The starting design is an 88-residue helical minibinder that lays its first two helices against a DUF1330 domain-containing protein from Sphingobium.

Target sequence: MSVYLIVELVYSDQSWREEYRRGVPSLVTAYGGRYLALATPPELMEGERKAPDTLAVFDFPTAEAVRTFLACPEYQPYAEARRAGAKTQIYMLEALPSPA

Starting design: DSPEEEAEIERKVEFALRVRARWYREINGGAFSPAEERAARARIRRNVERNMREYEEFMRRLDEEEERRGGGGDDDDDRRRRRRRRRQ

Predicted starting complex, target first:
């Protein structure tokens, strides 16, 4: 059913963030997504690997919605600015079928 | 509740509907029927309203946490918890 999108960012430049935060939420909404969690930085509870500078969690209704969002023309300038200013990891995973 | 808020919601709804209609056309080869458009618009509006509330509240909390941490040089001897407004 729904999928989660997990985003980790490690910044080298943050000048792009303000414009990104103004524009990208509308695109996420257009594809049926929403922000579930966002932390800058997340709290490291265990482990030796350094936490990213930002960790974000989204849900989307389908994997197709995620793929279409990430590929859409309107998003590309934002994605390019993000990649130029941050090392990025993006993961997608399916939600468990029986939330309790 | 204000005319400005309603205008912002409407802009976001129209933007999302345009994007969704393009996506629909690419998949199906045709435009929304009037009934399909009405359904998509209603769903989009609910999502826009929810996301505006949730995202804005979430960003406010995040900004408050960053302010509490004090920015630059903050440690235990100048805590920003609840009263932390100092720079180091």
């Amino acid at each position: 059913m729904s999928v989660y999108l997990i985003v980790e960012l490690v910044y080298s430049d943050q000048s792009w963030r303000e414009e990104y935060r103004r524009g990208v939420p509308s695109l996420v909404t257009a594809y049926g997504g929403r922000y579930l969690a966002l932390a800058t930085p997340p709290e490291l509870m265990e482990g030796e690997r350094k936490a990213p500078d930002t960790l974000a969690v989204f849900d989307f209704p389908t994997a197709e919605a995620v793929r279409t969002f990430l590929a859409c023309p309107e998003y590309q300038p934002y994605a390019e600015a993000r990649r130029a200013g941050a090392k990025t990891q993006i993961y997608m995973l399916e939600a468990l079928p029986s939330p309790a | 509740d204000s005319p400005e808020e309603e205008a912002e919601i409407e802009r976001k709804v129209e933007f999302a509907l345009r994007v969704r209609a393009r996506w629909y056309r690419e998949i199906n080869g045709g435009a929304f029927s009037p009934a399909e458009e009405r359904a998509a618009r209603a769903r989009i509006r609910r999502n826009v309203e929810r996301n505006m509330r949730e995202y804005e509240e979430f960003m406010r909390r995040l900004d408050e946490e960053e302010e509490r941490r004090g920015g630059g040089g903050d440690d235990d001897d100048d805590r920003r918890r609840r009263r932390r407004r100092r720079r180091q």

The binder's first helix covers the target helix that runs through Ser26, Leu27, Ala30 and Tyr31, and reaches across to target Glu64, Thr68 and Glu74. Its second helix passes over target Pro25 and Thr29 and follows the strand bearing Arg34, Tyr35 and Leu38. All structures and binding changes described here come from computation, and none has been checked by experiment. Each variant is made from the best design so far and compared with it.

The first variant combines Arg22Ile, Glu54Asp and Arg69Phe. In the starting binder, Arg22 forms a hydrogen bond with target Tyr31 and a salt bridge with Glu74, Glu54 pairs with target Arg34, and Arg69 bonds to the backbone of target Thr40. The combination is predicted to be harmful. No reliable model of the complex emerges, but isoleucine and phenylalanine cannot supply arginine's polar bonds, and aspartate has less reach than glutamate.

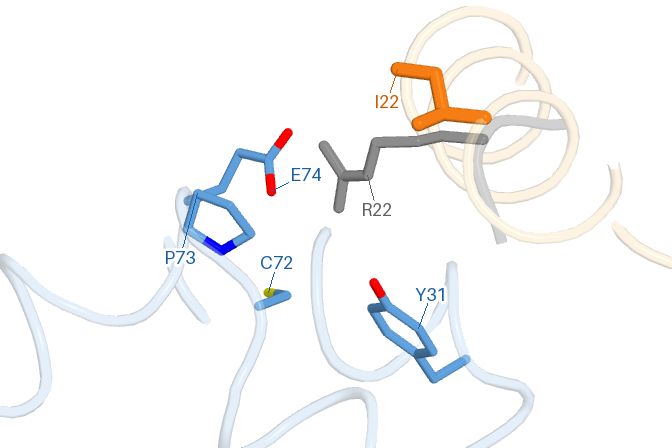
Arg22Ile is overlaid on the earlier pose near target Tyr31 and Glu74, with the old side chain gray, the new one orange and target residues blue. Dashes in these pictures mark polar contacts in a single prediction; the description keeps to bonds found in a majority of the models.

Arg20Met, Arg22Tyr and Phe58Thr come next. Besides Arg22, these affect binder Arg20, which bonds to the backbone of target Ala30, and binder Phe58, which rests on target Ala37 and Leu38. This set is also predicted to be harmful, and the binder's placement is uncertain. Lost arginine bonds or reduced nonpolar cover for the strand could be responsible.

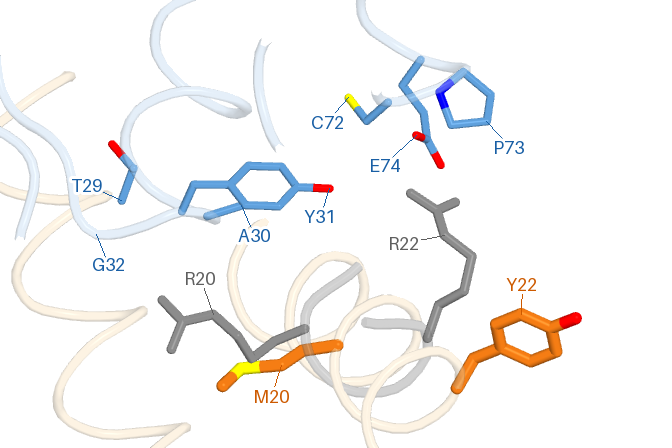
Arg22Tyr and Arg20Met are laid onto the earlier pose beside target Ala30, Tyr31 and Glu74.

Arg50Ala removes a positive charge lying close to target Arg34, while Arg69Gly removes the side chain that bonds to target Thr40. Together they are predicted to be harmful, and give no dependable pose. Any relief of repulsion may be outweighed by the lost bond or by glycine's tendency to loosen a helix.

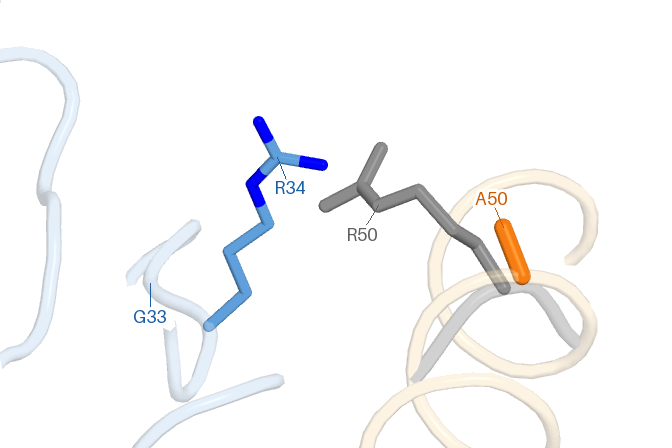
Arg50Ala is superimposed on the earlier pose next to target Gly33 and Arg34.

Arg22Gly, Glu54Leu and Phe58Leu alter the binder's salt bridges to target Glu74 and Arg34 and its contact with target Ala37 and Leu38. The predicted effect is harmful. The new contacts cannot be assigned, but neither glycine nor leucine can form a salt bridge, so the leucine at binder position 58 need not be at fault.

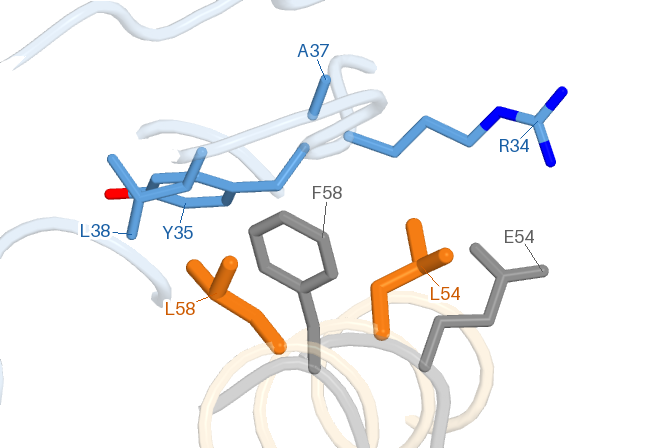
Phe58Leu and Glu54Leu appear on the earlier pose with target Arg34, Tyr35, Ala37 and Leu38.

Farther along the second helix lie Met59Arg, Leu62Ala and Glu66Gln. Binder Met59 leans on target Arg21 and Leu62 on target Leu38, while Glu66 has no consistent partner. These replacements are predicted to be harmful, leaving the pose unresolved. Plausibly the new arginine repels target Arg21, or alanine is too short to cover Leu38.

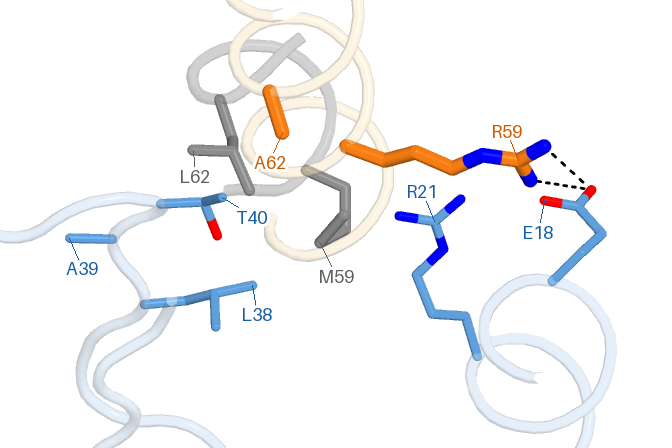
Met59Arg and Leu62Ala are shown with target Glu18, Arg21 and Leu38.

Val19Ile, made alone, adds one carbon to a first-helix side chain that sits against target Ala30 and Tyr31. It is predicted to be very helpful, and this variant becomes the best design so far. Isoleucine keeps the same partners, and binder Lys12 gains a hydrogen bond to target Ser26. The larger side chain probably fills the space more snugly and seats the helix better.

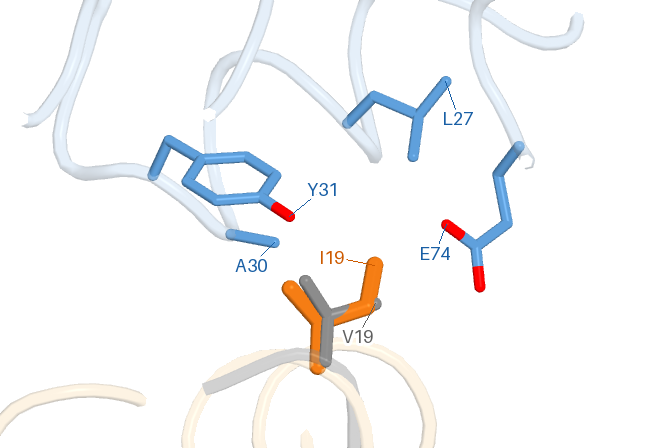
Val19Ile is shown among target Leu27, Ala30, Tyr31 and Glu74.

With Ile19 in place, Phe15Arg, Arg20Leu and Trp23Tyr change its neighbors. Binder Phe15 lies on target Ser26 and Leu27, Arg20 bonds to target Ala30, and Trp23 spans target Tyr31, Glu64, Ala65 and Thr68. The trio is predicted to be very harmful. Without a trustworthy pose, the candidate causes remain a charge on a largely nonpolar contact, a lost hydrogen bond and a smaller ring.

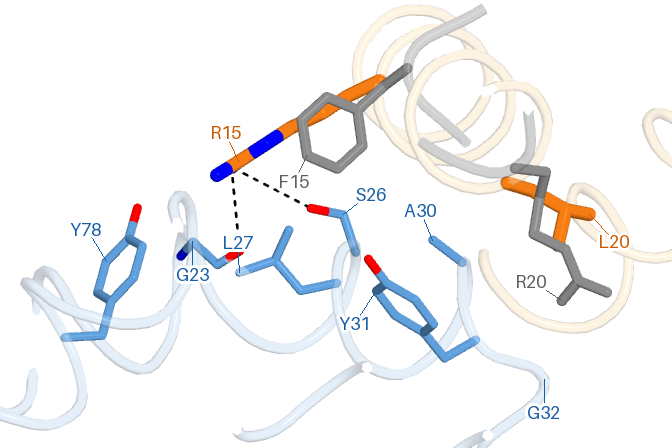
Phe15Arg and Arg20Leu are drawn with target Ser26, Leu27, Ala30 and Tyr31.

Arg22Val changes only the arginine that bonds to target Tyr31 and Glu74 and now also lies against target Pro73. On its own, it is predicted to be very harmful. The complex cannot be modelled with confidence, but short, uncharged valine can make neither polar bond, which suggests that this arginine anchors the first helix.

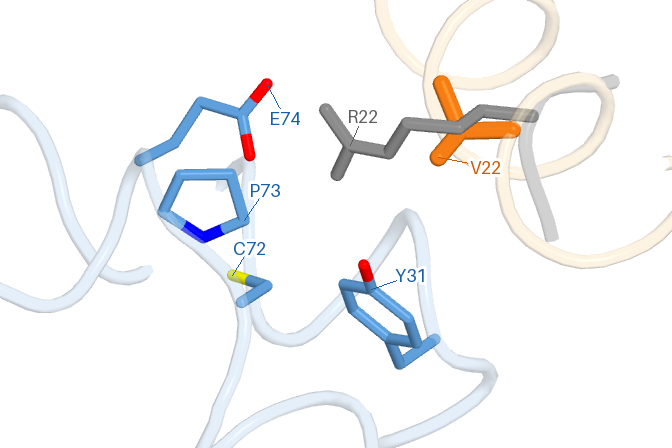
Arg22Val is overlaid on the earlier pose by target Tyr31, Pro73 and Glu74.

Phe15Glu replaces the ring over target Ser26 and Leu27, and Ile27Val trims a binder residue with no regular target contact. The pair is predicted to be strongly harmful, with no clear binding arrangement. Both variants with a charge at binder position 15 fare badly, hinting at a need for nonpolar surface there, although neither isolates the replacement.

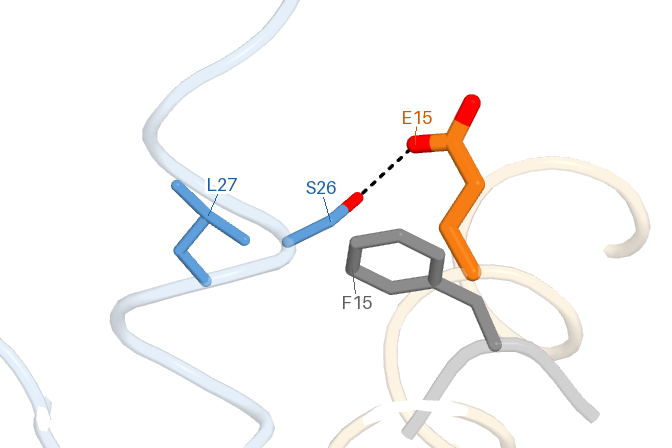
Phe15Glu is shown beside target Ser26 and Leu27.

Asp1Ser, Ile27Lys and Ile44Leu affect the binder's N-terminus, first helix and second helix, all at positions without a stable target partner. The combination is predicted to be helpful, and all three are carried forward. The binder shifts, its Lys27 lies along target Glu64 and forms a salt bridge with it, and its Leu44 grazes target Thr29 and Ala30. The charge pair is an appealing explanation, but its share cannot be separated from the others.

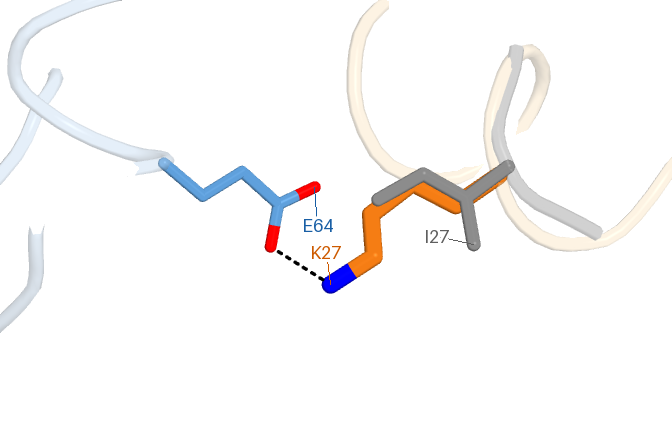
Ile27Lys is shown with target Glu64.

Ala16Met and Arg20Trp both face target Ala30, which the alanine touches and whose backbone accepts the arginine's hydrogen bond. They are predicted to be very harmful. No convincing pose results. The helices probably approach too closely here for extra bulk, though the lost arginine bond may also matter.

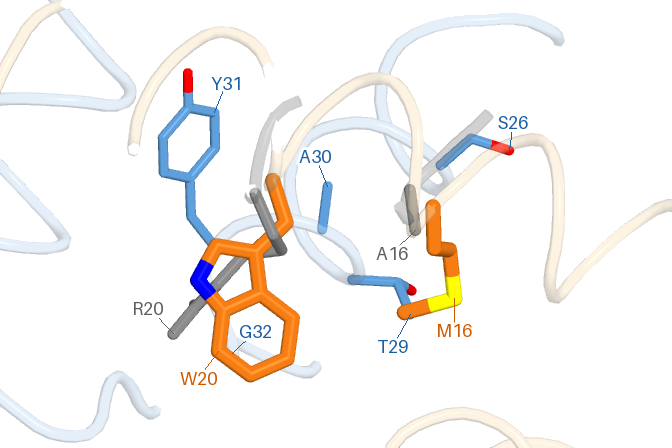
Ala16Met and Arg20Trp are laid onto the earlier pose around target Ser26, Thr29 and Ala30.

In the binder's arginine-rich third helix, Arg85Asn replaces a residue that brushes target Arg17 and Arg21, and Arg87Glu one whose backbone bonds to target Arg17. The change is predicted to be harmless but brings no gain, and is not kept. The pose shifts and neither new residue holds a contact, suggesting that these tail interactions contribute little.

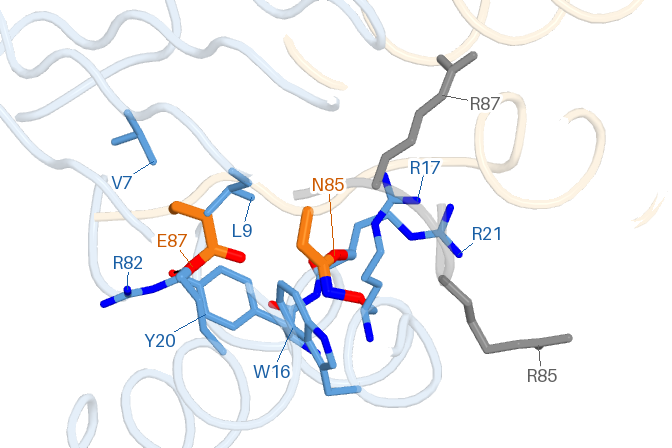
Arg87Glu and Arg85Asn appear near target Arg17 and Arg21, with the old binder laid onto the new pose.

Another variant joins Ile19Lys, Asn51Leu and Arg85Lys. Binder Ile19 here contacts target Ala30, Tyr31 and Glu74, Asn51 bonds to target Thr29 and the Gly33 backbone, and Arg85 skims target Arg17 and Arg21. The result is predicted to be very harmful, and its geometry is uncertain. Burying a lysine or removing asparagine's hydrogen bonds seems a likelier cause than the conservative tail replacement.

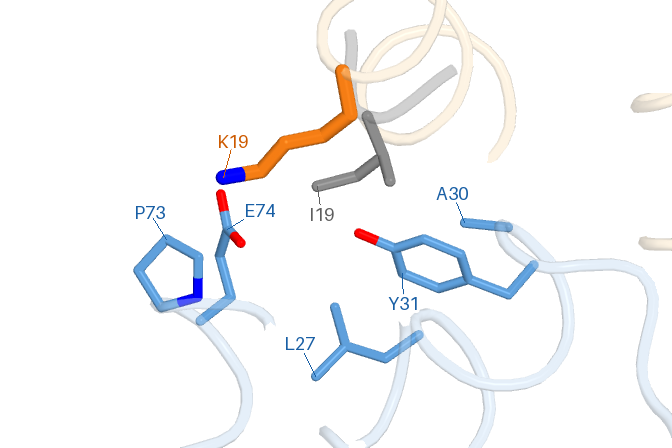
Ile19Lys is superimposed on the earlier pose among target Ala30, Tyr31 and Glu74.

Lys12His, Arg22Lys and Tyr55Gln replace, respectively, a now faint contact with target Ser26, the link to target Tyr31, Pro73 and Glu74, and a ring resting on target Pro25 and Tyr35. Collectively they are predicted to be very harmful, and no firm placement is found. Lysine keeps the charge but may not reproduce arginine's reach and forked hydrogen bonding; losing the tyrosine ring could equally explain the decline.

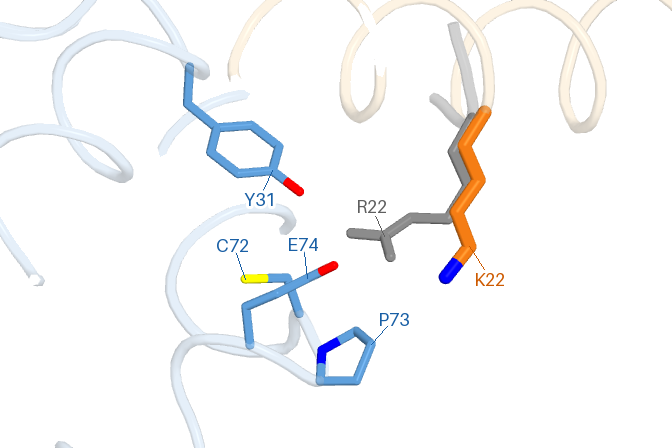
Arg22Lys is overlaid on the earlier pose with target Tyr31, Pro73 and Glu74.

Asn51Thr singles out the amide that bridges target Thr29 and the backbone of Gly33. This replacement is predicted to be harmful. Threonine retains only the bond to Thr29, and binder Phe58 loses touch with target Ala37. The shorter, branched side chain apparently cannot reach both partners.

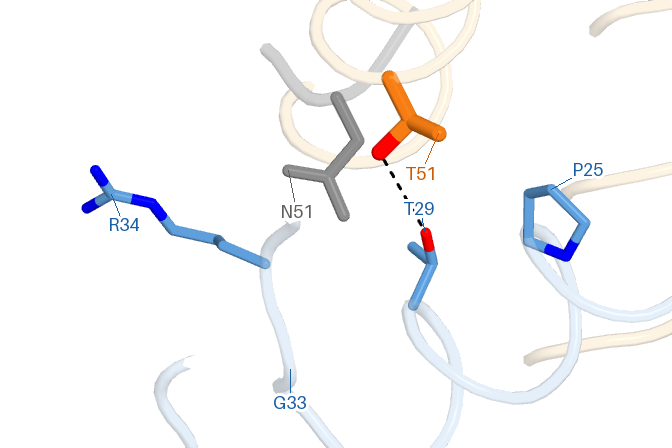
Asn51Thr is shown with target Pro25, Thr29, Gly33 and Arg34.

One helical turn away, Asn47His enlarges a binder residue in only glancing contact with target Thr29. It is predicted to be harmless, with no advantage, and is set aside. In a shifted pose, histidine meets target Thr29 and Gly32 and bonds to the backbones of Gly32 and Gly33. These added contacts do not explain the unchanged outcome.

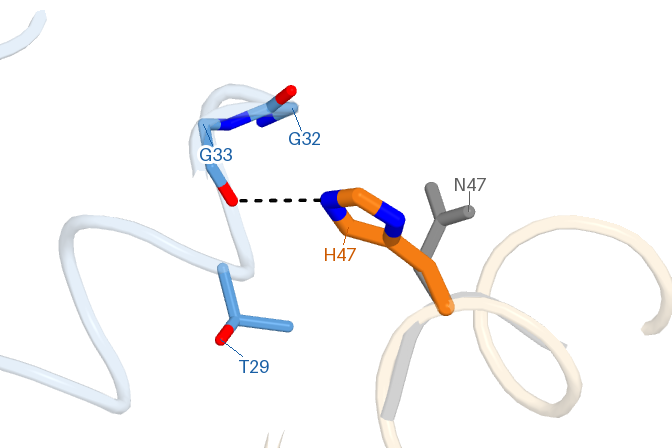
Asn47His is drawn beside target Thr29, Gly32 and Gly33.

Phe58Met exchanges the ring on target Ala37 and Leu38 for a flexible chain, and Arg86Ala alters a tail residue whose backbone bonds to target Arg17. The pair is predicted to be helpful, and both are kept. Binder Met58 settles against target Tyr35 and Leu38, while Ala86 has no lasting contact. Methionine may follow the strand's surface better, though removing a positive charge near target Arg17 could also contribute.

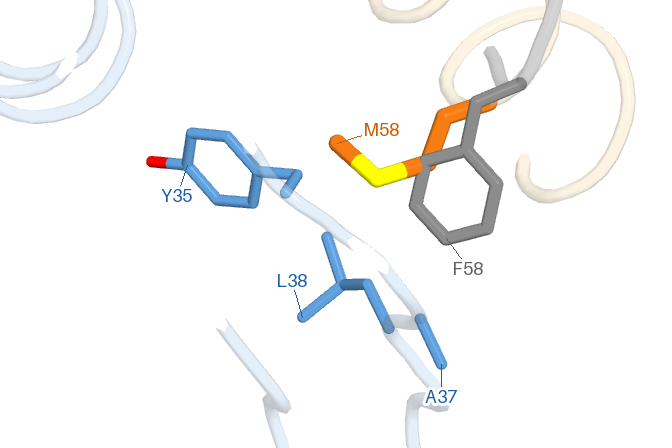
Phe58Met is shown against target Tyr35, Ala37 and Leu38.

This variant is the best of the series, carrying Asp1Ser, Val19Ile, Ile27Lys, Ile44Leu, Phe58Met and Arg86Ala. It is predicted to bind far better than the starting design, through a confidently modelled interface.

Final design: SSPEEEAEIERKVEFALRIRARWYREKNGGAFSPAEERAARARLRRNVERNMREYEEMMRRLDEEEERRGGGGDDDDDRRRRRRRARQ

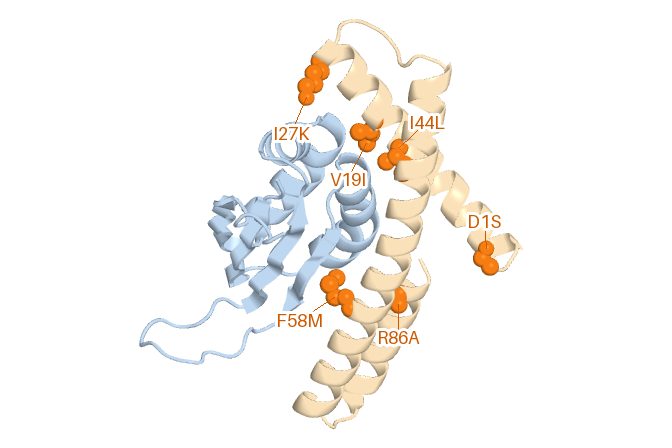
The whole final complex has the target in pale blue and the binder in pale orange, with side chains that differ from the start as orange spheres.

On the binder's first helix, the predictions favor close nonpolar packing bordered by specific polar bonds. The clearest evidence, from single replacements, supports isoleucine at position 19 over target Ala30 and Tyr31, and arginine at 22 reaching target Tyr31 and Glu74. Combined replacements suggest, less firmly, keeping binder Phe15 and Trp23 as broad rings, Ala16 small and Arg20 as a donor to the target backbone, with a lysine at 27 facing target Glu64.

On the second helix, the predictions favor asparagine at 51, bonded to both target Thr29 and Gly33. More tentatively, they support binder Glu54 opposite target Arg34, and Tyr55, Met58 and Leu62 as cover for target Pro25, Tyr35 and Leu38. The tail contacts appear dispensable, and extra hydrogen bonds from binder position 47 bring no predicted gain. The changes to avoid are shortening binder Arg22 or Asn51 and, probably, placing charge at positions 15 and 19 or adding bulk at 16 and 20.